# Designing a nanobody against an archaeal RelE/ParE family toxin

Target toxin: MNYEVHLSSNAYSFLKRLEKGYRTRIIGKLEMLSREPYMKDVKKIAGRKESLFRVRVGPYRILYEVLEEKKVILVIKIDKRSRVYR

Starting nanobody: QVQLQESGGGLVQAGGSLRLTCALSERKFRPLALGWFRQPPGKEREFVASLAVLEDKTHYTDSVKGRFTISRDNAENTLYLQMNSLKTEDTAVYYCAAGAFGLSKGGSSYAYWGQGTQVTVSS

Computed backbone of the complex, before any changes:
């Protein structure tokens, strides 16, 4: 089952500035998430919306929300380390 | 809500040119894949062109290579299809499409579609 991936303006701008190697890897991970948003290497973020998650790609973290009713993954932020939560 | 709207269709003589425009209504939607498809009379919808946004990479079906150009305006969320050297075989309803992942020539990879604009090429 495929979820549609939507990027926030912040996440889009980050990807646009990222060097090609990591950009390709992050886009590949997002494509995997579109098929399996709850795969084993993701972590649910406690204390927020029930559908908020994080996954790692090298030194980067992808913060995303799963909107099950619309079958959408909303990518809120991509950044190094814990700055992704700001 | 994401909505796509095509414009610029119409009647044109063979050998002529036409420029299709596709406006995306949702400012916050940042598609990574944009495409044009067409449905000729009595036939299934077929791929025309696609653009992988971040890679700035285009693909075209063989029958339009060298004649059609897909492009976009980064500032305005607007997709274009410049159609030159038009042939009667190009007669179709043209649809724009958008999604997160591009380069698939199948329509199933695009989540959002326009209503279509008629292009008619007369001899």
């Amino acid at each position: 089952m495929n979820y549609e991936v939507h990027l926030s303006s912040n996440a889009y701008s980050f990807l646009k500035r990222l060097e090609k190697g990591y950009r390709t890897r992050i886009i590949g991970k997002l494509e995997m998430l579109s098929r399996e948003p709850y795969m084993k290497d993701v972590k649910k973020i406690a204390g927020r919306k029930e559908s908020l998650f994080r996954v790692r790609v090298g030194p980067y973290r992808i913060l995303y929300e799963v909107l099950e009713e619309k079958k959408v993954i909303l990518v809120i932020k991509i950044d190094k380390r814990s700055r992704v939560y700001r | 809500q994401v909505q796509l709207q095509e414009s610029g269709g119409g009647l044109v003589q063979a050998g002529g040119s036409l420029r299709l425009t596709c406006a995306l209504s949702e400012r916050k939607f940042r598609p990574l894949a944009l495409g044009w498809f067409r449905q000729p009379p009595g036939k299934e919808r077929e791929f025309v062109a696609s653009l992988a946004v971040l890679e700035d990479k285009t693909h075209y079906t063989d029958s339009v290579k060298g004649r059609f150009t897909i492009s976009r305006d980064n500032a305005e969320n607007t997709l274009y299809l410049q159609m030159n050297s038009l042939k009667t075989e190009d007669t179709a309803v043209y649809y724009c499409a958008a999604g997160a992942f591009g380069l698939s020539k199948g329509g199933s990879s695009y989540a959002y579609w326009g209503q279509g604009t008629q292009v008619t090429v007369s001899s």

The target site combines a strand (E4 to L7) with helical residues including Y12, L15, I27 and L30. The binder's CDR1 loop meets the strand and target Y12, CDR2 meets the helices, and CDR3 reaches both.

Structures and outcomes alike are computed, with each effect judged from a predicted interface rather than measured. Numbering is sequential along each chain. Each candidate mutates the template, the best binder so far, and its mutations carry forward only if it scores higher.

## 1. R30F + L32E + G99L + A100R

R30 and L32 rest against target Y12, and L32 also against target L7. G99 grazes target E4, while A100 hydrogen-bonds to it and contacts target V5. What does replacing all four do?

Result: The candidate scores below the template and cannot be placed reliably. A charge at position 32 may suit its hydrophobic surroundings poorly.

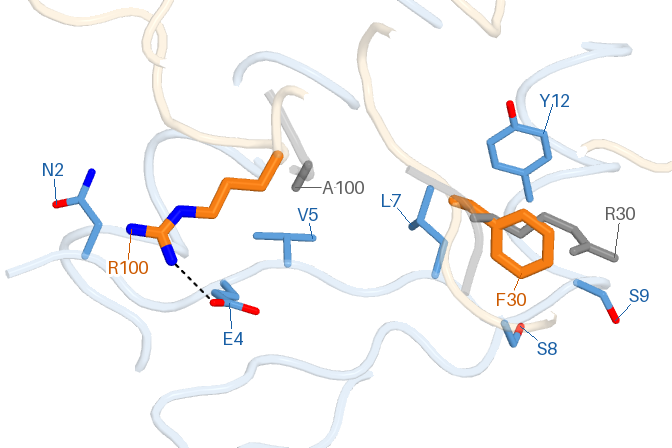
R30F and A100R near target E4, V5 and Y12, with old side chains gray, new ones orange and target residues blue. These views use one predicted model apiece and draw its polar contacts as dashes; the text follows the consensus of the predictions, so the two can differ.

## 2. K28M + F29H + L54H + Y112D

K28 grazes target L7, F29 and Y112 contact target H6, and L54 lies among target Y12, L15, K16 and R23. How do these mostly polar replacements fare?

Result: The calculation strongly disfavors them and finds no dependable arrangement. Lost hydrophobic packing is a plausible cause.

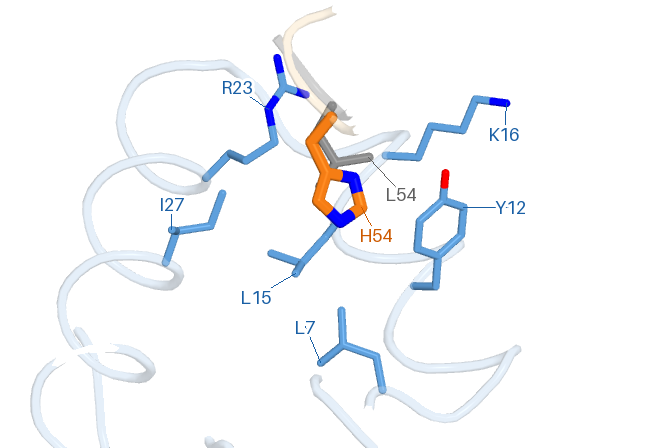
L54H, laid onto the template's pose, near target Y12, L15, K16 and R23.

## 3. F29Q + S109R

F29 leans on target H6, and S109 has no lasting contact. What do glutamine and arginine change?

Result: The candidate scores level with the template, which stays. Q29 still meets target H6. Binder R30 gains a backbone hydrogen bond to target L7 while A100 loses its own to target E4, changes that may cancel.

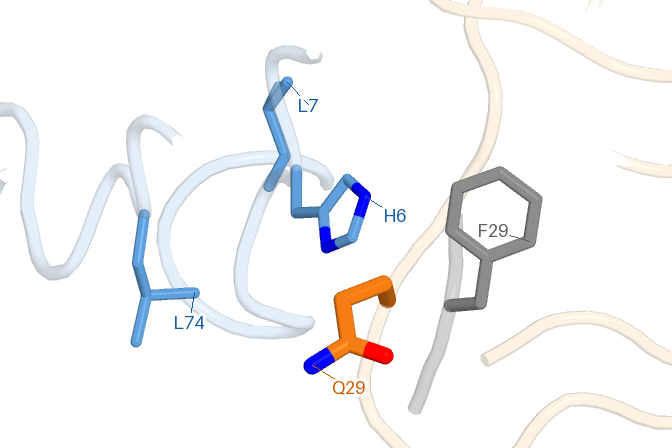
F29Q beside target H6, L7 and L74.

## 4. L32Y + E55D

L32 contacts target L7 and Y12, and E55 skims target I27. What follows from enlarging one and shortening the other?

Result: This pair is disfavored, and its placement is uncertain. Tyrosine may be too bulky for leucine's space.

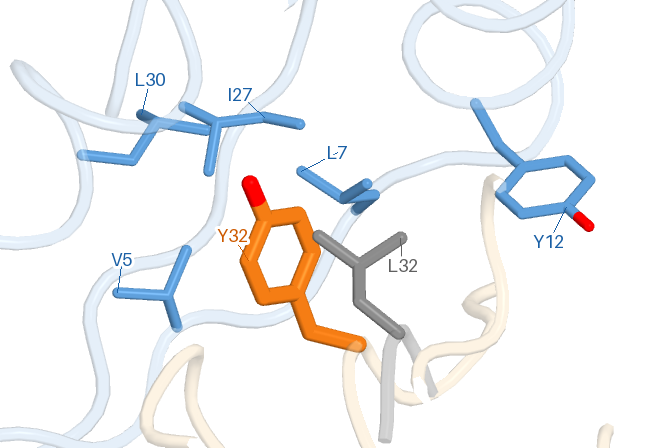
L32Y among target V5, L7, Y12, I27 and L30.

## 5. R30K + L32M + F101Y + A111K

R30 and L32 touch target Y12, A111 touches target E4, and F101 sits among target V5, I27, L30 and E31. How do these largely conservative mutations score?

Result: They score below the template, without a trustworthy pose. Burying a hydroxyl at position 101 is one possible cost.

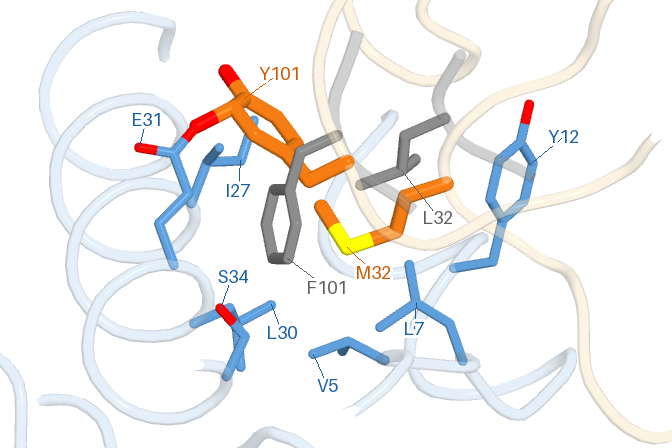
F101Y and L32M near target V5, L7, I27 and L30.

## 6. K28R + R30I + L54V + A111R

K28 grazes target L7, R30 and L54 contact target Y12, and A111 meets target E4. What comes of redistributing charge and bulk here?

Result: The candidate scores above the template and replaces it. R111 forms a salt bridge with target E4 and hydrogen-bonds to the backbone of target K70 and K71. R28 and I30 pair backbone to backbone with target S9 and L7, respectively. V54 reaches target I27, and its backbone bonds to target K16. Charge complementarity and backbone pairing probably help, but no mutation is isolated.

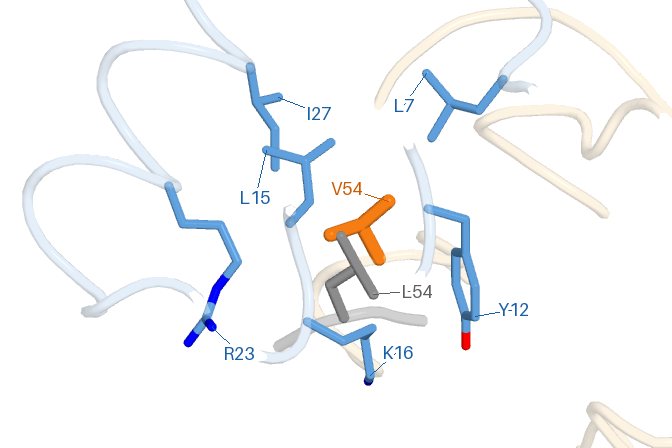
L54V among target Y12, L15, K16, R23 and I27.

## 7. R28T + R111A

R28 bonds to target S9, and R111 engages target E4, K70 and K71. What happens without these arginines?

Result: The calculation disfavors the change. T28 keeps the backbone bond, whereas A111 retains only packing against target E4, making position 111 the likelier cause.

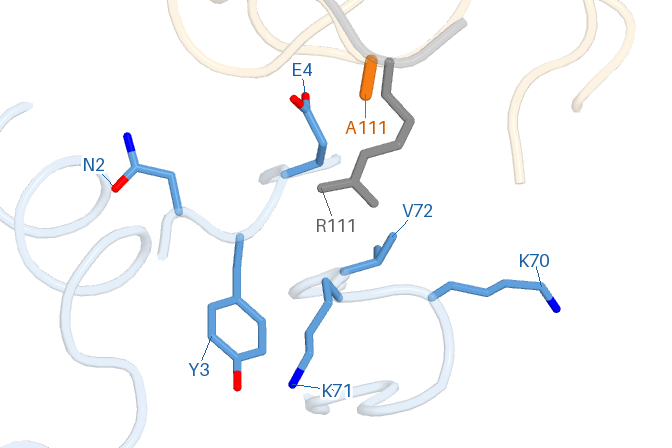
R111A beside target E4, K70 and K71.

## 8. I30R + P31Q + G99R + R111E

I30 contacts target L7 and Y12, P31 and G99 skim the target strand, and R111 pairs with target E4. How does this new charge pattern fare?

Result: It scores far below the template, with no reliable pose. Repulsion between binder E111 and target E4 may contribute.

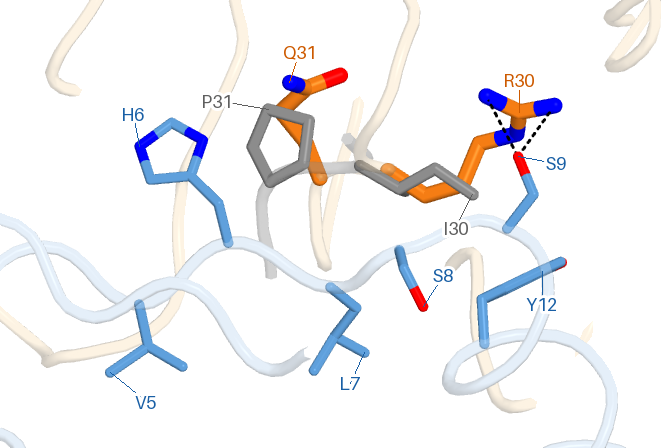
I30R and P31Q near target V5, H6, L7 and Y12.

## 9. F29Y + Y112W

F29 contacts target H6, L7, S8 and L74, and Y112 leans on target H6. Does the choice of aromatic ring matter?

Result: The score is essentially unchanged, and the template stays. Y29 keeps the same partners and W112 adds contact with target E4, suggesting room for somewhat larger aromatics.

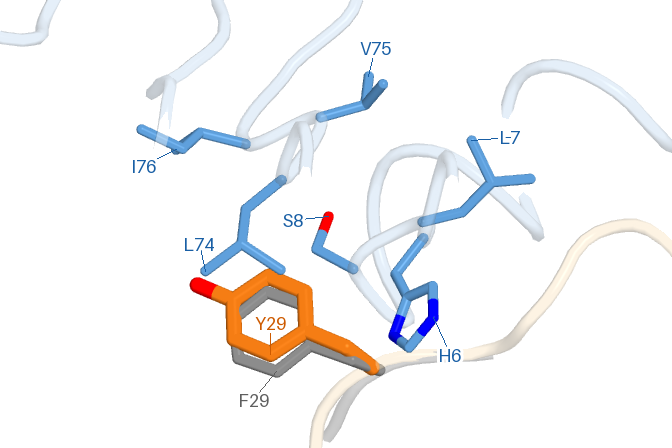
F29Y beside target H6, L7, S8 and L74.

## 10. F29Q + E55L

F29 covers the patch around target H6, and E55 rests on target I27. What if the first turns polar and the second hydrophobic?

Result: The candidate scores far above the template and takes its place. Q29 trades broad packing for a hydrogen bond to target H6, and L55 lies against target R23. An amide can partner histidine, and leucine can cover arginine's aliphatic stem. Since candidate 3 included F29Q without a gain, E55L or the changed background may matter.

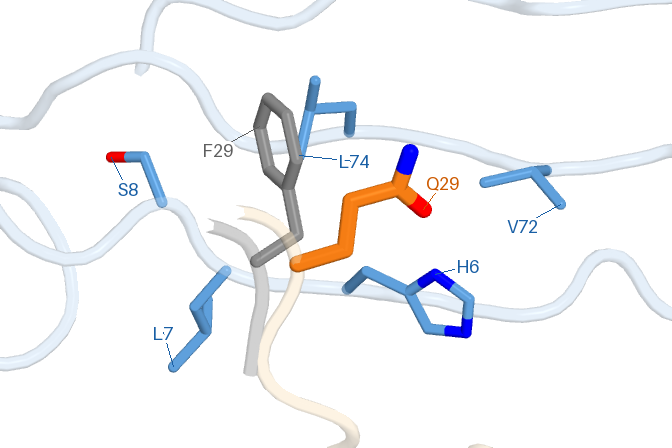
F29Q near target H6, L7, S8 and L74.

## 11. G99N + S109K

G99 and S109 only brush target E4. What do longer polar side chains do?

Result: They are strongly disfavored. Neither holds a target contact, and binder R111 loses hydrogen bonds to the backbone of target N2 and K71. Glycine may permit a loop shape that positions R111.

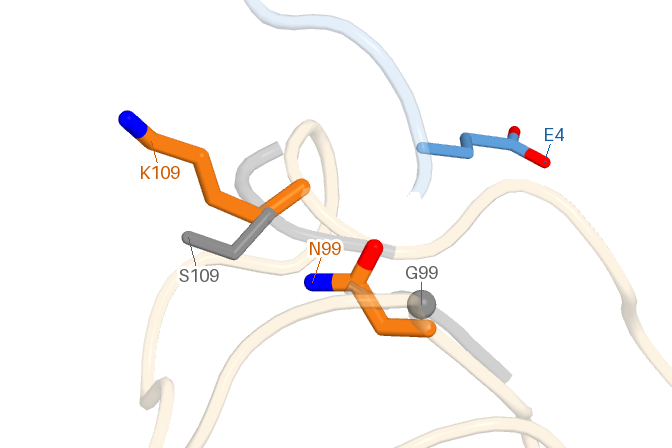
G99N and S109K with target E4.

## 12. R28T + I30T + P31I + R111P

R28 and P31 skim the target strand, I30 contacts target L7 and Y12, and R111 pairs with target E4. How does altering both loops score?

Result: The candidate falls far below the template and has no dependable placement. Proline cannot form the salt bridge, and threonine offers less hydrophobic surface than isoleucine, so both may contribute.

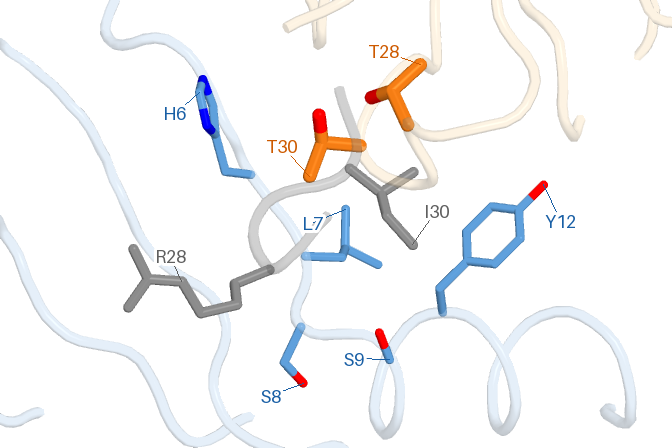
I30T and R28T near target L7, S9 and Y12.

## 13. A100S + S109R

A100 touches target E4 and bonds to it through its backbone, while S109 grazes it. What do an added hydroxyl and a positive charge bring?

Result: The calculation favors this candidate, which becomes the template. S100 keeps the backbone bond and adds hydrogen bonds to target E4 and the backbone of target V5. R109 makes only marginal contact, so serine is the likelier contributor, though it is not tested alone.

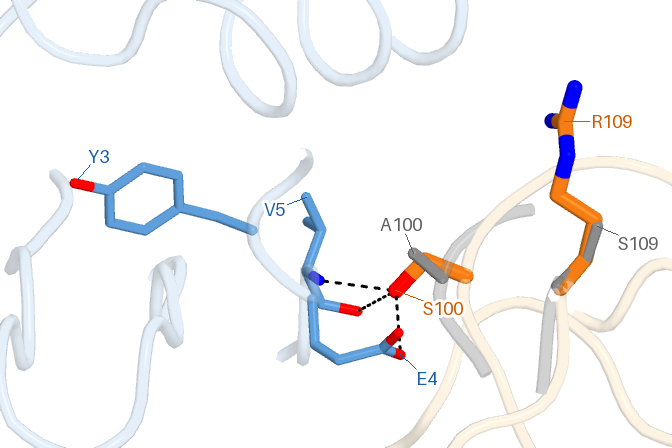
A100S and S109R beside target Y3, E4 and V5.

## 14. R28T + L32I + R109A + R111A

R28 and R109 touch the target lightly, L32 contacts target V5 and L7, and R111 pairs with target E4. What follows from removing three arginines and reshaping the leucine?

Result: The score drops far below the template's. I32 keeps its partners, but A111 lacks the salt bridge and hydrogen bonds, again suggesting a cost at position 111.

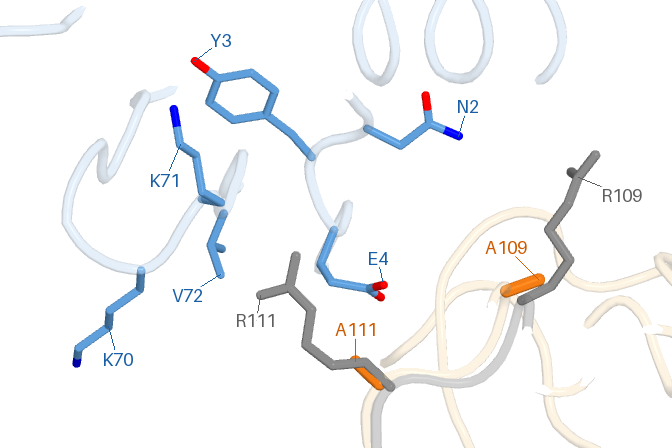
R111A and R109A near target E4, K70 and K71.

## 15. R27K + D56Q + G99I + S100G

R27 bonds to target S9, D56 forms a salt bridge with target K16, G99 grazes target E4, and S100 bonds to target E4 and V5. How do their replacements fare?

Result: The calculation strongly disfavors them. All four make only glancing contact, and binder V54 loses its bond to target K16. Polar losses across all three loops probably add up.

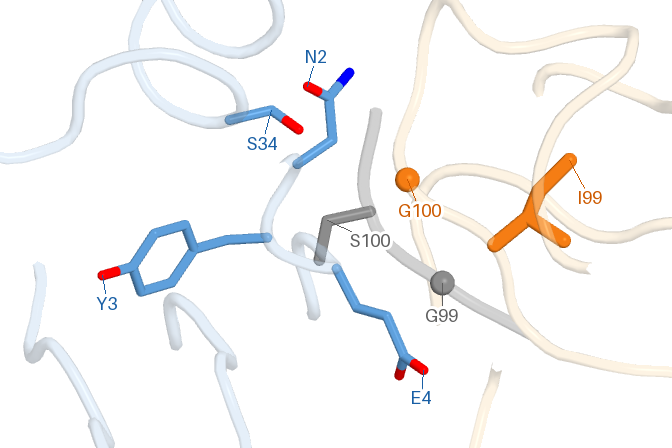
S100G and G99I near target N2, Y3, E4 and S34, with the template laid onto the new pose.

## 16. R28T + Q29F + K105R + R111A

R28 skims the target, Q29 bonds to target H6, K105 has no lasting contact, and R111 pairs with target E4. What does this combination do?

Result: It scores far below the template. F29 regains broad packing, but the polar bonds at positions 29 and 111 disappear, as does binder R27's bond to target S9. The packing apparently cannot compensate.

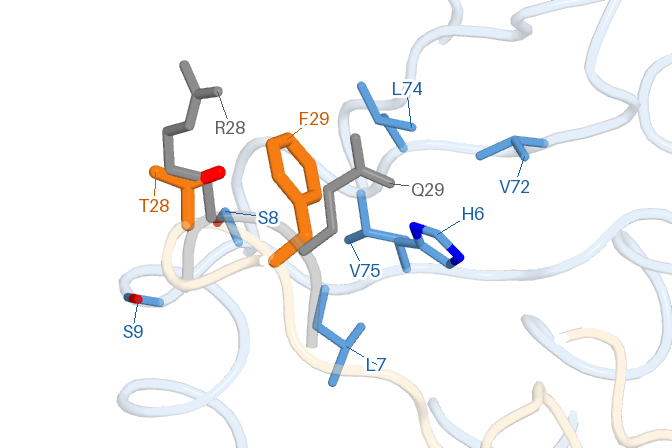
Q29F and R28T near target H6, L7, S9 and L74.

## What this target wants

Candidate 13 is the best design, scoring far above the start with a confidently predicted interface. It carries K28R + F29Q + R30I + L54V + E55L + A100S + S109R + A111R.

Final sequence: QVQLQESGGGLVQAGGSLRLTCALSERRQIPLALGWFRQPPGKEREFVASLAVVLDKTHYTDSVKGRFTISRDNAENTLYLQMNSLKTEDTAVYYCAAGSFGLSKGGSRYRYWGQGTQVTVSS

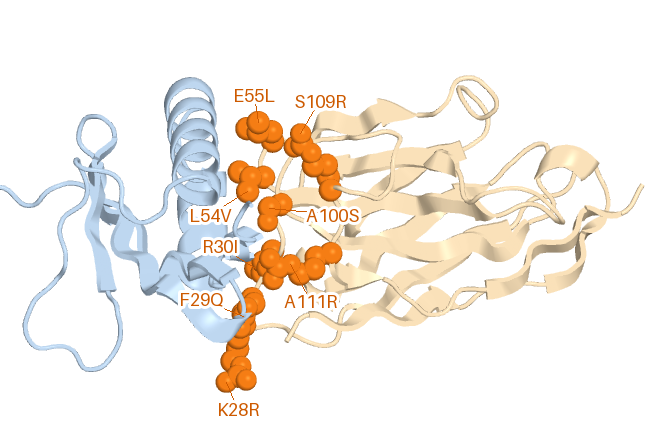
The final complex, with the target pale blue, the binder pale orange and side chains that differ from the start as orange spheres.

The predictions favor polar partners along the target strand: binder R111 and S100 around target E4, Q29 at target H6, and backbone pairing between I30 and target L7. On the helical side, the favored design pairs binder D56 with target K16, and framework R72 with target Y12.

Hydrophobic binder residues supply the packing. I30, L32 and V53 cover target V5, L7 and Y12, while V54 and L55 lie around target R23. F101 sits by target L30, and an aromatic at position 112 meets target H6.

The predictions disfavor candidates that remove binder R111, enlarge G99 or replace L32, so these are changes to avoid. Because mutations always come in groups here, each single-position preference remains an inference.